# Mutating a nanobody against serine O-acetyltransferase

Target, serine O-acetyltransferase from the Terrabacteria group: MDKKTLKEVLAMERKLYGVGRTSDYVKKKVLLDHDYLLYNYMKQLRKVEYYCDKNKLLFEFYQRRKNKLGAKLGITIWHNCTAEGLRIWHYGSVVVNGHAKVGKNCQLHGENCIGNKGSFDQAAPVIGDNVDIGIGAKVIGDIYIANNVKIGANAVVTKSCYKEGATLVGIPAREI

Starting nanobody, numbered sequentially rather than by an antibody scheme: EVQLVESGGGLVQAGGSLRLSCVASGITGILTHWAWYRQPPGNERDWVATIHGSLIEYADSVKGRFTVSRDNAKNTLYLQMNSLEPEDTATYYCWDIRLIIWGQGTLVTVSS

Folding the sequences together gives this model.
Amino acid sequence: MDKKTLKEVLAMERKLYGVGRTSDYVKKKVLLDHDYLLYNYMKQLRKVEYYCDKNKLLFEFYQRRKNKLGAKLGITIWHNCTAEGLRIWHYGSVVVNGHAKVGKNCQLHGENCIGNKGSFDQAAPVIGDNVDIGIGAKVIGDIYIANNVKIGANAVVTKSCYKEGATLVGIPAREI
Amino acid sequence: EVQLVESGGGLVQAGGSLRLSCVASGITGILTHWAWYRQPPGNERDWVATIHGSLIEYADSVKGRFTVSRDNAKNTLYLQMNSLEPEDTATYYCWDIRLIIWGQGTLVTVSS
């Protein structure tokens, strides 16, 4: 990721979180609004991703900031696991494993886990673009989720879905 | 740098057979999640088949006609296509799910 790309991602995500205008950003920052806090988490995450191969001190600085805010929000997302345009709608427990891959413009509605089965191979889900992950949903294991899939609230997805645009619901999740 | 290279495409008559190959290079291990996709002319890319460890899954449109296999010593994924139909005409792509890399594609044309 170069500096131009970092600036573009931060600007796009700022708009995505409803804090694109300076007046909205400042007002929501003063009020500690949830959209400001979630964008601020994403900002730290993207800064970590930028500096991780460029500057050890700045990497550690932003990593500490990300971890501090993450502890408050219940969010644990490793760097280099999520493409641009990730929209987290609600804080609370949100976990994305370090071996997961999450495509562009995905949505996490809160209380989500994208993780491995705890095996030593550490394989975690590969999620395509534009996947909408409902509140409370879990995506677990060495599995693939195709582009444009919608995952219902509280669904537990443990099998791959190769059909773009499918809707998955239930425990365990099934296509409907 | 990891690369996937497809080969074996060509022109074939309906009812005929082709075997596609996908060779992986630049890897340090065995690829465990491989897939075949195809893109018909002017259409969206369709999933064809996946091999994941010992699990093999097929799209309904190709079940019973297509067979996926692999040779780990050669880092090669195969797609045996039998009883080909004109609707099987497409550019066929090999894809590694974990690495999120595509090959360049190989064209299959099935004439009536």

All structures and changes in binding were computed, not measured.

## I to R at position 100

The first design changed the binder's I to R at position 100, in CDR3, where the isoleucine rested against target K101 and V126. It was predicted to bind worse and could not be placed reliably on the target. Arginine probably suited neither the nonpolar valine nor the positive lysine. The starting nanobody remained the baseline.

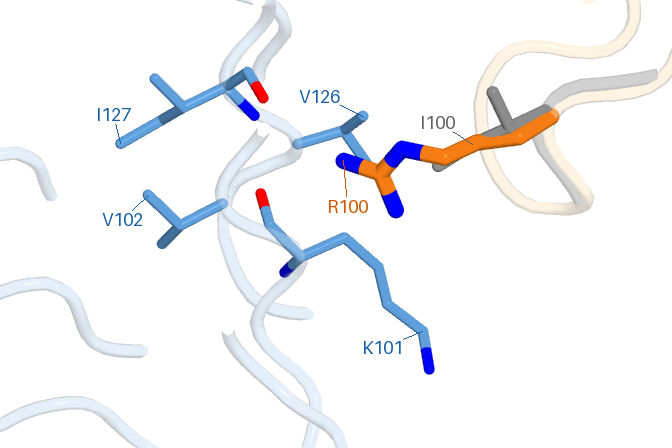
I to R at position 100, overlaid on the baseline pose near target K101 and V126, with the old side chain gray, the new one orange and target residues blue. Only one of the repeated predictions is pictured each time, with dashes for its possible hydrogen bonds; the description keeps to bonds found in a majority of the models.

## R to V at position 98

Binder R98, also in CDR3, formed a salt bridge with target D142 and hydrogen bonds to the backbone of target H99 and A124. Mutating it to V was predicted to destabilize the complex. The pose became uncertain, plausibly because a valine side chain can make neither kind of bond.

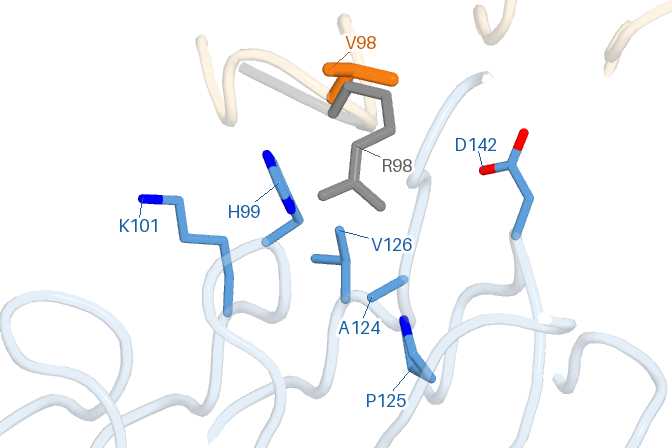
R to V at position 98, overlaid on the baseline pose near target H99, A124 and D142.

## I to T at position 97, R to A at position 98

This design changed binder I97, which touched target V126 and Y144, to T, and the salt-bridging R98 to A. Predicted binding was worse, and no dependable pose emerged. Lost nonpolar contact, lost charge or both could have been responsible.

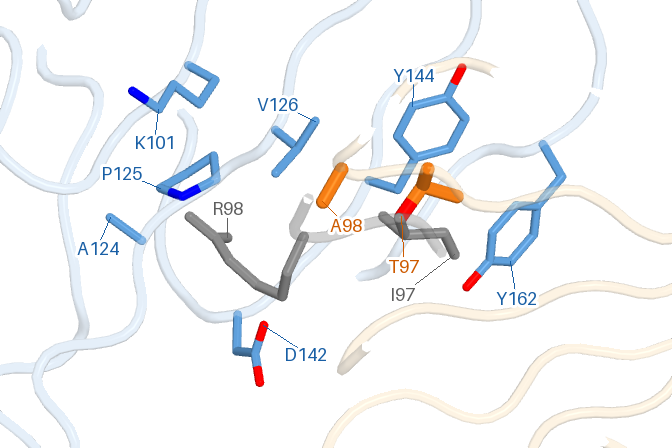
I to T at position 97 and R to A at position 98, with target V126, D142 and Y144.

## T to D at position 32

Binder T32, in CDR1, had no persistent contact with the target. With D there, the nanobody was predicted to bind better, and it became the baseline. The new aspartate lay near target D142, where like charges should repel, so the contacts did not explain the gain.

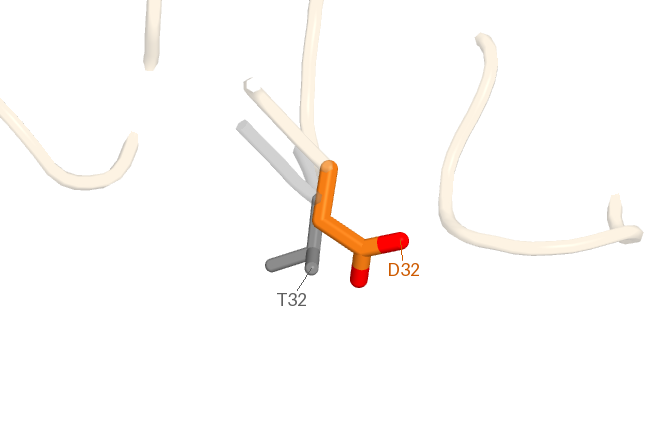
T to D at position 32, with no target residue near enough to draw.

## H to L at position 33

The neighboring binder residue, H33, hydrogen-bonded to target Y162. Its mutation to L was predicted to destabilize the complex greatly, leaving the pose unresolved. Leucine's side chain cannot form hydrogen bonds, which likely contributed.

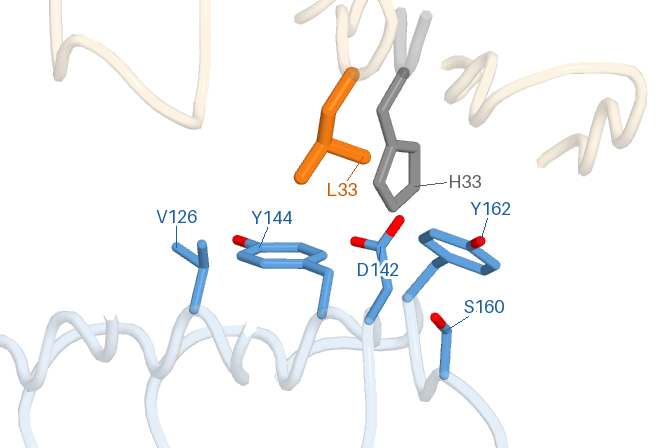
H to L at position 33, with target Y144 and Y162.

## H to F at position 52

In CDR2, binder H52 lay against target D142 and hydrogen-bonded to it. A design with F there was predicted to bind far worse and had no reliable placement. Phenylalanine kept a flat ring but lacked the nitrogens, suggesting that the aspartate needed a polar partner.

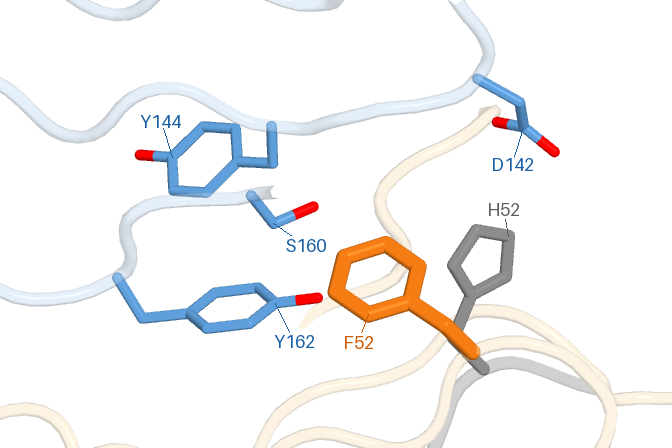
H to F at position 52, overlaid on the baseline pose near target D142 and Y144.

## T to D at position 50, R to S at position 98

Binder T50, a CDR2 residue touching target Y162, became D, while R98, bonded to target D142 and the A124 backbone, became S. The pair was predicted to destabilize the complex severely, and the pose was uncertain. Adding an acid while removing a positive charge may have been costly near target D142.

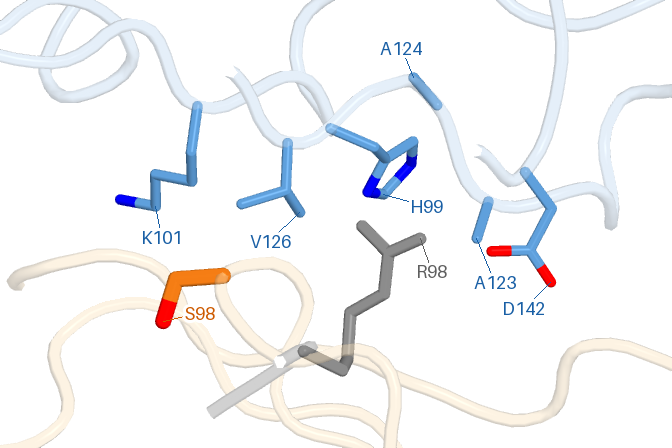
R to S at position 98, with target A124 and D142.

## R to L at position 98

Next, L alone replaced binder R98, the partner of target A124 and D142. Predicted binding was much worse, with no trustworthy pose. As with valine, nonpolar bulk apparently could not substitute for charge and hydrogen bonding.

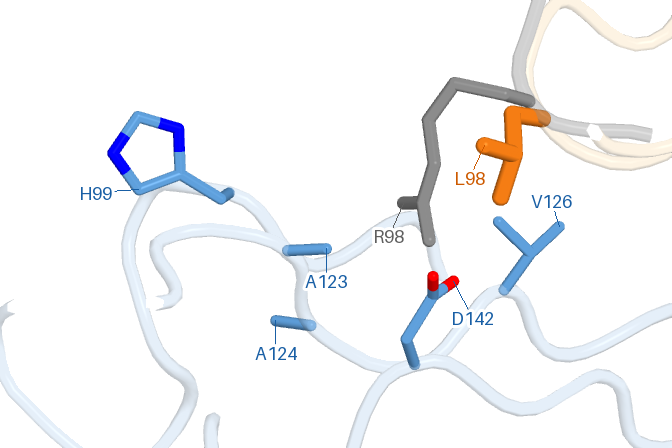
R to L at position 98, overlaid on the baseline pose near target A124 and D142.

## I to V at position 100

Binder I100, against target K101 and V126, was shortened to V. The design was predicted to bind about as well as the baseline and was not kept. Valine only grazed those residues, but a backbone hydrogen bond appeared between binder R98 and target K101, perhaps offsetting the looser fit.

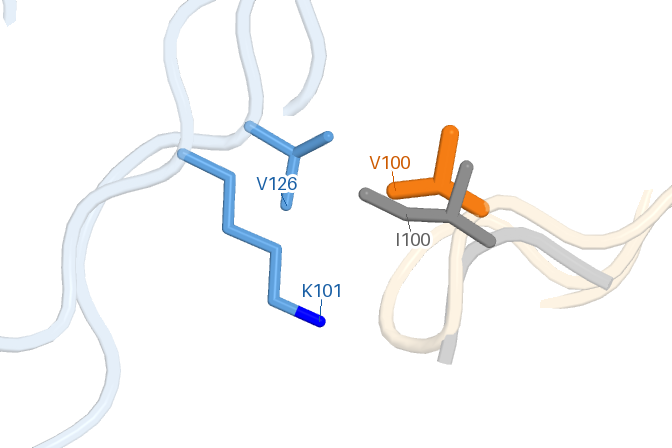
I to V at position 100, with target K101 and V126.

## I to T at position 97, R to L at position 98

Binder I97, which in this baseline touched target V126, Y144 and Y162, became T, and R98, paired with target D142, became L. Strong destabilization was predicted, and the binder's placement was unclear. Leucine at 98 had been very damaging alone, so the result said little about threonine.

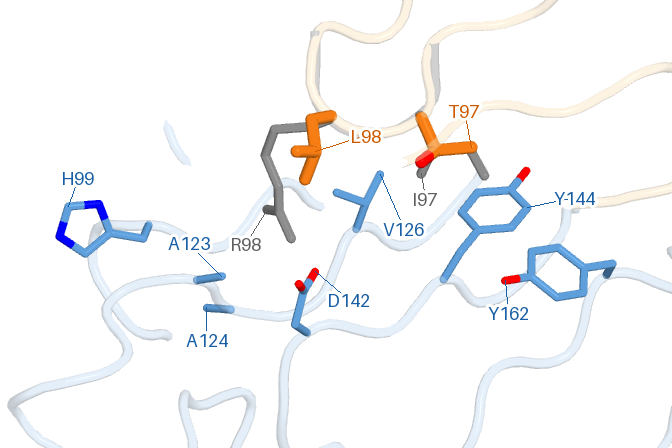
I to T at position 97 and R to L at position 98, overlaid on the baseline pose near target V126, D142 and Y144.

## H to N at position 33, R to Q at position 98

N replaced binder H33, the hydrogen-bond partner of target Y162, and Q replaced R98, the partner of target A124 and D142. The design was predicted to bind far worse and yielded no convincing pose. Neutral amides may have lacked the necessary shape or charge, though neither mutation was tested alone.

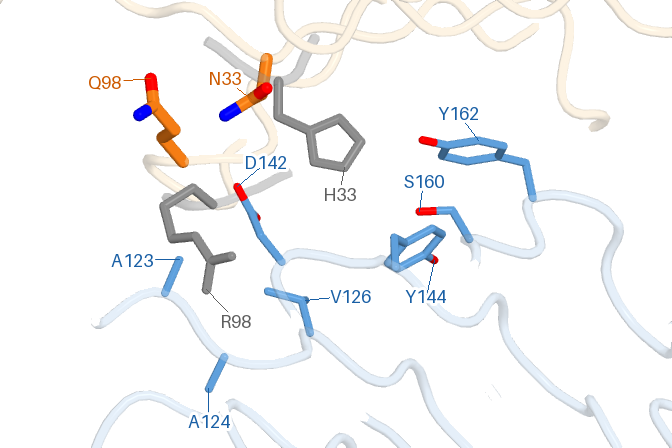
H to N at position 33 and R to Q at position 98, overlaid on the baseline pose near target D142 and Y162.

## I to W at position 100

This mutation put W in place of binder I100, beside target K101 and V126. It was predicted to destabilize the complex sharply, and the new contacts could not be assigned reliably. The indole was probably too large for a site that accepted isoleucine and valine.

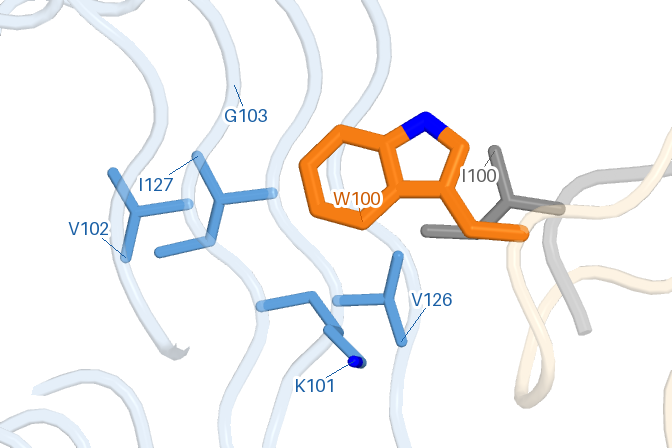
I to W at position 100, with target K101, G103 and V126.

## I to G at position 97

Mutating binder I97 to G removed the side chain that met target V126, Y144 and Y162. Predicted binding hardly changed, and the baseline stayed. Glycine only brushed target V126, and binder R98 and I100 lost their respective contacts with target A124 and K101. However, binder W95 now reached target Y162 and binder I100 reached target Y144, so the neighbors may have compensated.

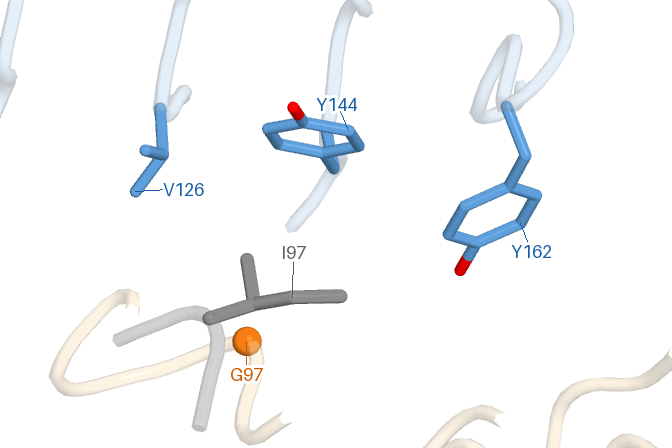
I to G at position 97, with target V126, Y144 and Y162.

## I to V at position 97

The same binder isoleucine, against target V126, Y144 and Y162, was trimmed to V. This design was predicted to bind far better and became the baseline, carrying D32 and V97. Valine still touched target V126 and Y144, but no longer Y162. It may have eased crowding while preserving packing that glycine could not supply, although the contacts alone did not explain so large a gain.

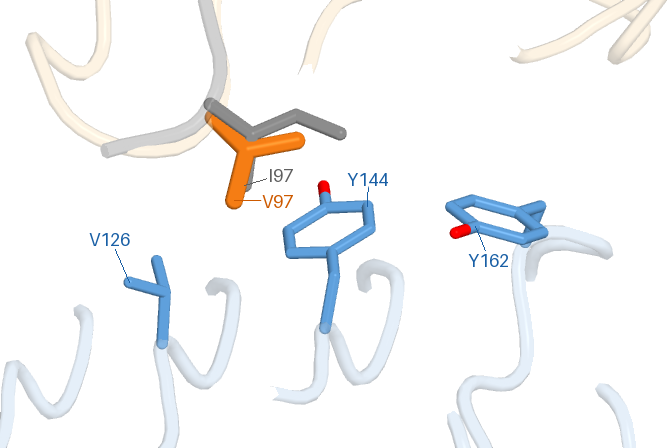
I to V at position 97, with target V126, Y144 and Y162.

## T to Y at position 50

Binder T50, resting against target Y162, was enlarged to Y. The complex was predicted to be much less stable. The new ring still met target Y162, as binder A35 now did, but binder R98 lost its hydrogen bond to the target's A124 backbone. The added bulk may have shifted the binder unfavorably.

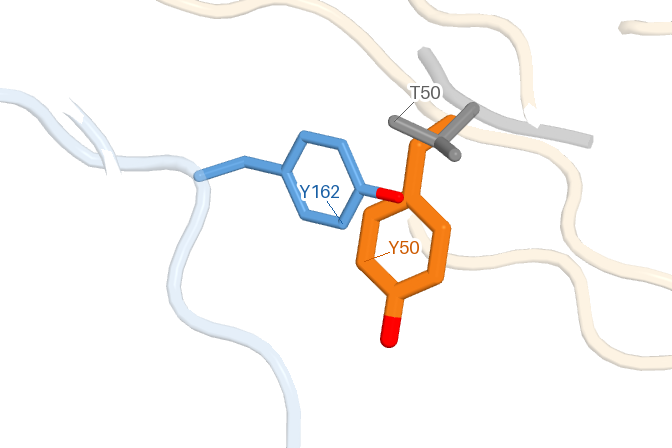
T to Y at position 50, with target Y162.

## W to Q at position 34, R to K at position 98

Binder W34, a CDR1 residue without lasting target contact, became Q, and R98 became K. In this baseline, the arginine hydrogen-bonded to the target's A124 backbone but lacked its earlier salt bridge. Together the mutations were predicted to stabilize the complex, and both were carried forward.

Binder K98 formed a salt bridge with target D142 in place of the backbone bond, and framework W47 gained contact with target K163. Binder Q34 made no lasting contact either. This design alone could not show which mutation helped.

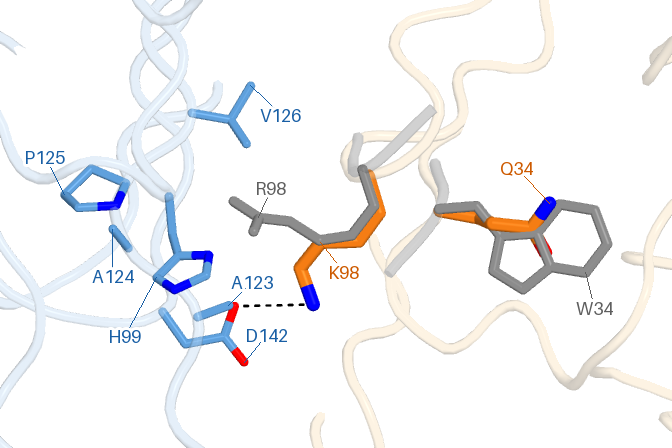
W to Q at position 34 and R to K at position 98, with target A124 and D142.

## K to R at position 98

Binder K98, salt-bridged to target D142, was returned to R while Q34 stayed. Predicted binding was essentially unchanged, so the baseline kept K. Arginine made the same salt bridge, suggesting that either positive residue served and that the preceding gain came mainly from Q34, by an indirect route the contacts did not reveal.

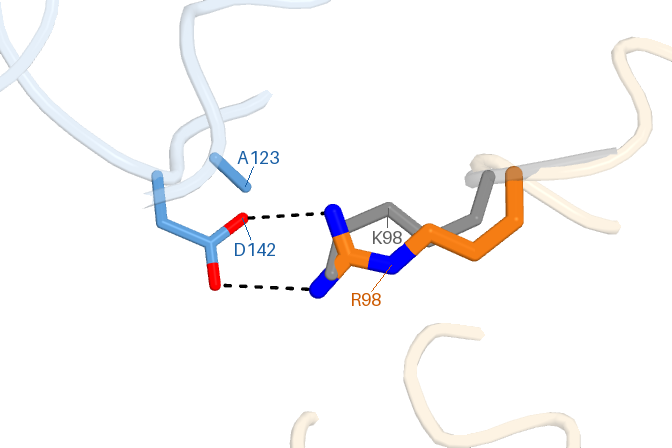
K to R at position 98, with target A123 and D142.

## The final design and what the target wants

The best design combined T to D at position 32, W to Q at position 34, I to V at position 97 and R to K at position 98. It was predicted to bind far better than the starting nanobody, with a confidently modelled interface.

Final sequence: EVQLVESGGGLVQAGGSLRLSCVASGITGILDHQAWYRQPPGNERDWVATIHGSLIEYADSVKGRFTVSRDNAKNTLYLQMNSLEPEDTATYYCWDVKLIIWGQGTLVTVSS

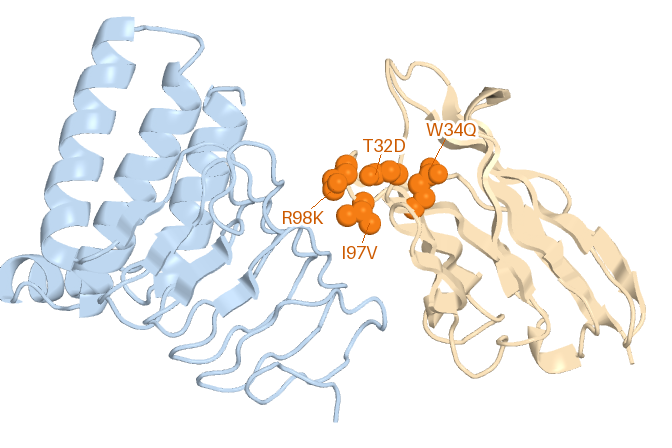
The whole final complex, with the target pale blue, the binder pale orange and the mutated side chains as orange spheres.

The predictions favored polar partners for target D142: a positive K or R at binder position 98 and a hydrogen-bonding H52. Around target V126 and Y144, they favored modest nonpolar side chains, V at binder position 97 and I or V at 100. At target Y162, they favored the binder's hydrogen-bonding H33 and small T50. Binder D32, and probably Q34, helped for reasons that remained unclear.

Untested binder residues completed the modelled interface. W95 met target Y144, W47 met target Y162 and K163, Y37 hydrogen-bonded to the target's Y162 backbone, and R45 formed a salt bridge with target E164.

The predictions argued against an uncharged residue at binder position 98, nonpolar replacements for H33 or H52, large aromatic rings at 50 or 100, and arginine at 100 beside target K101.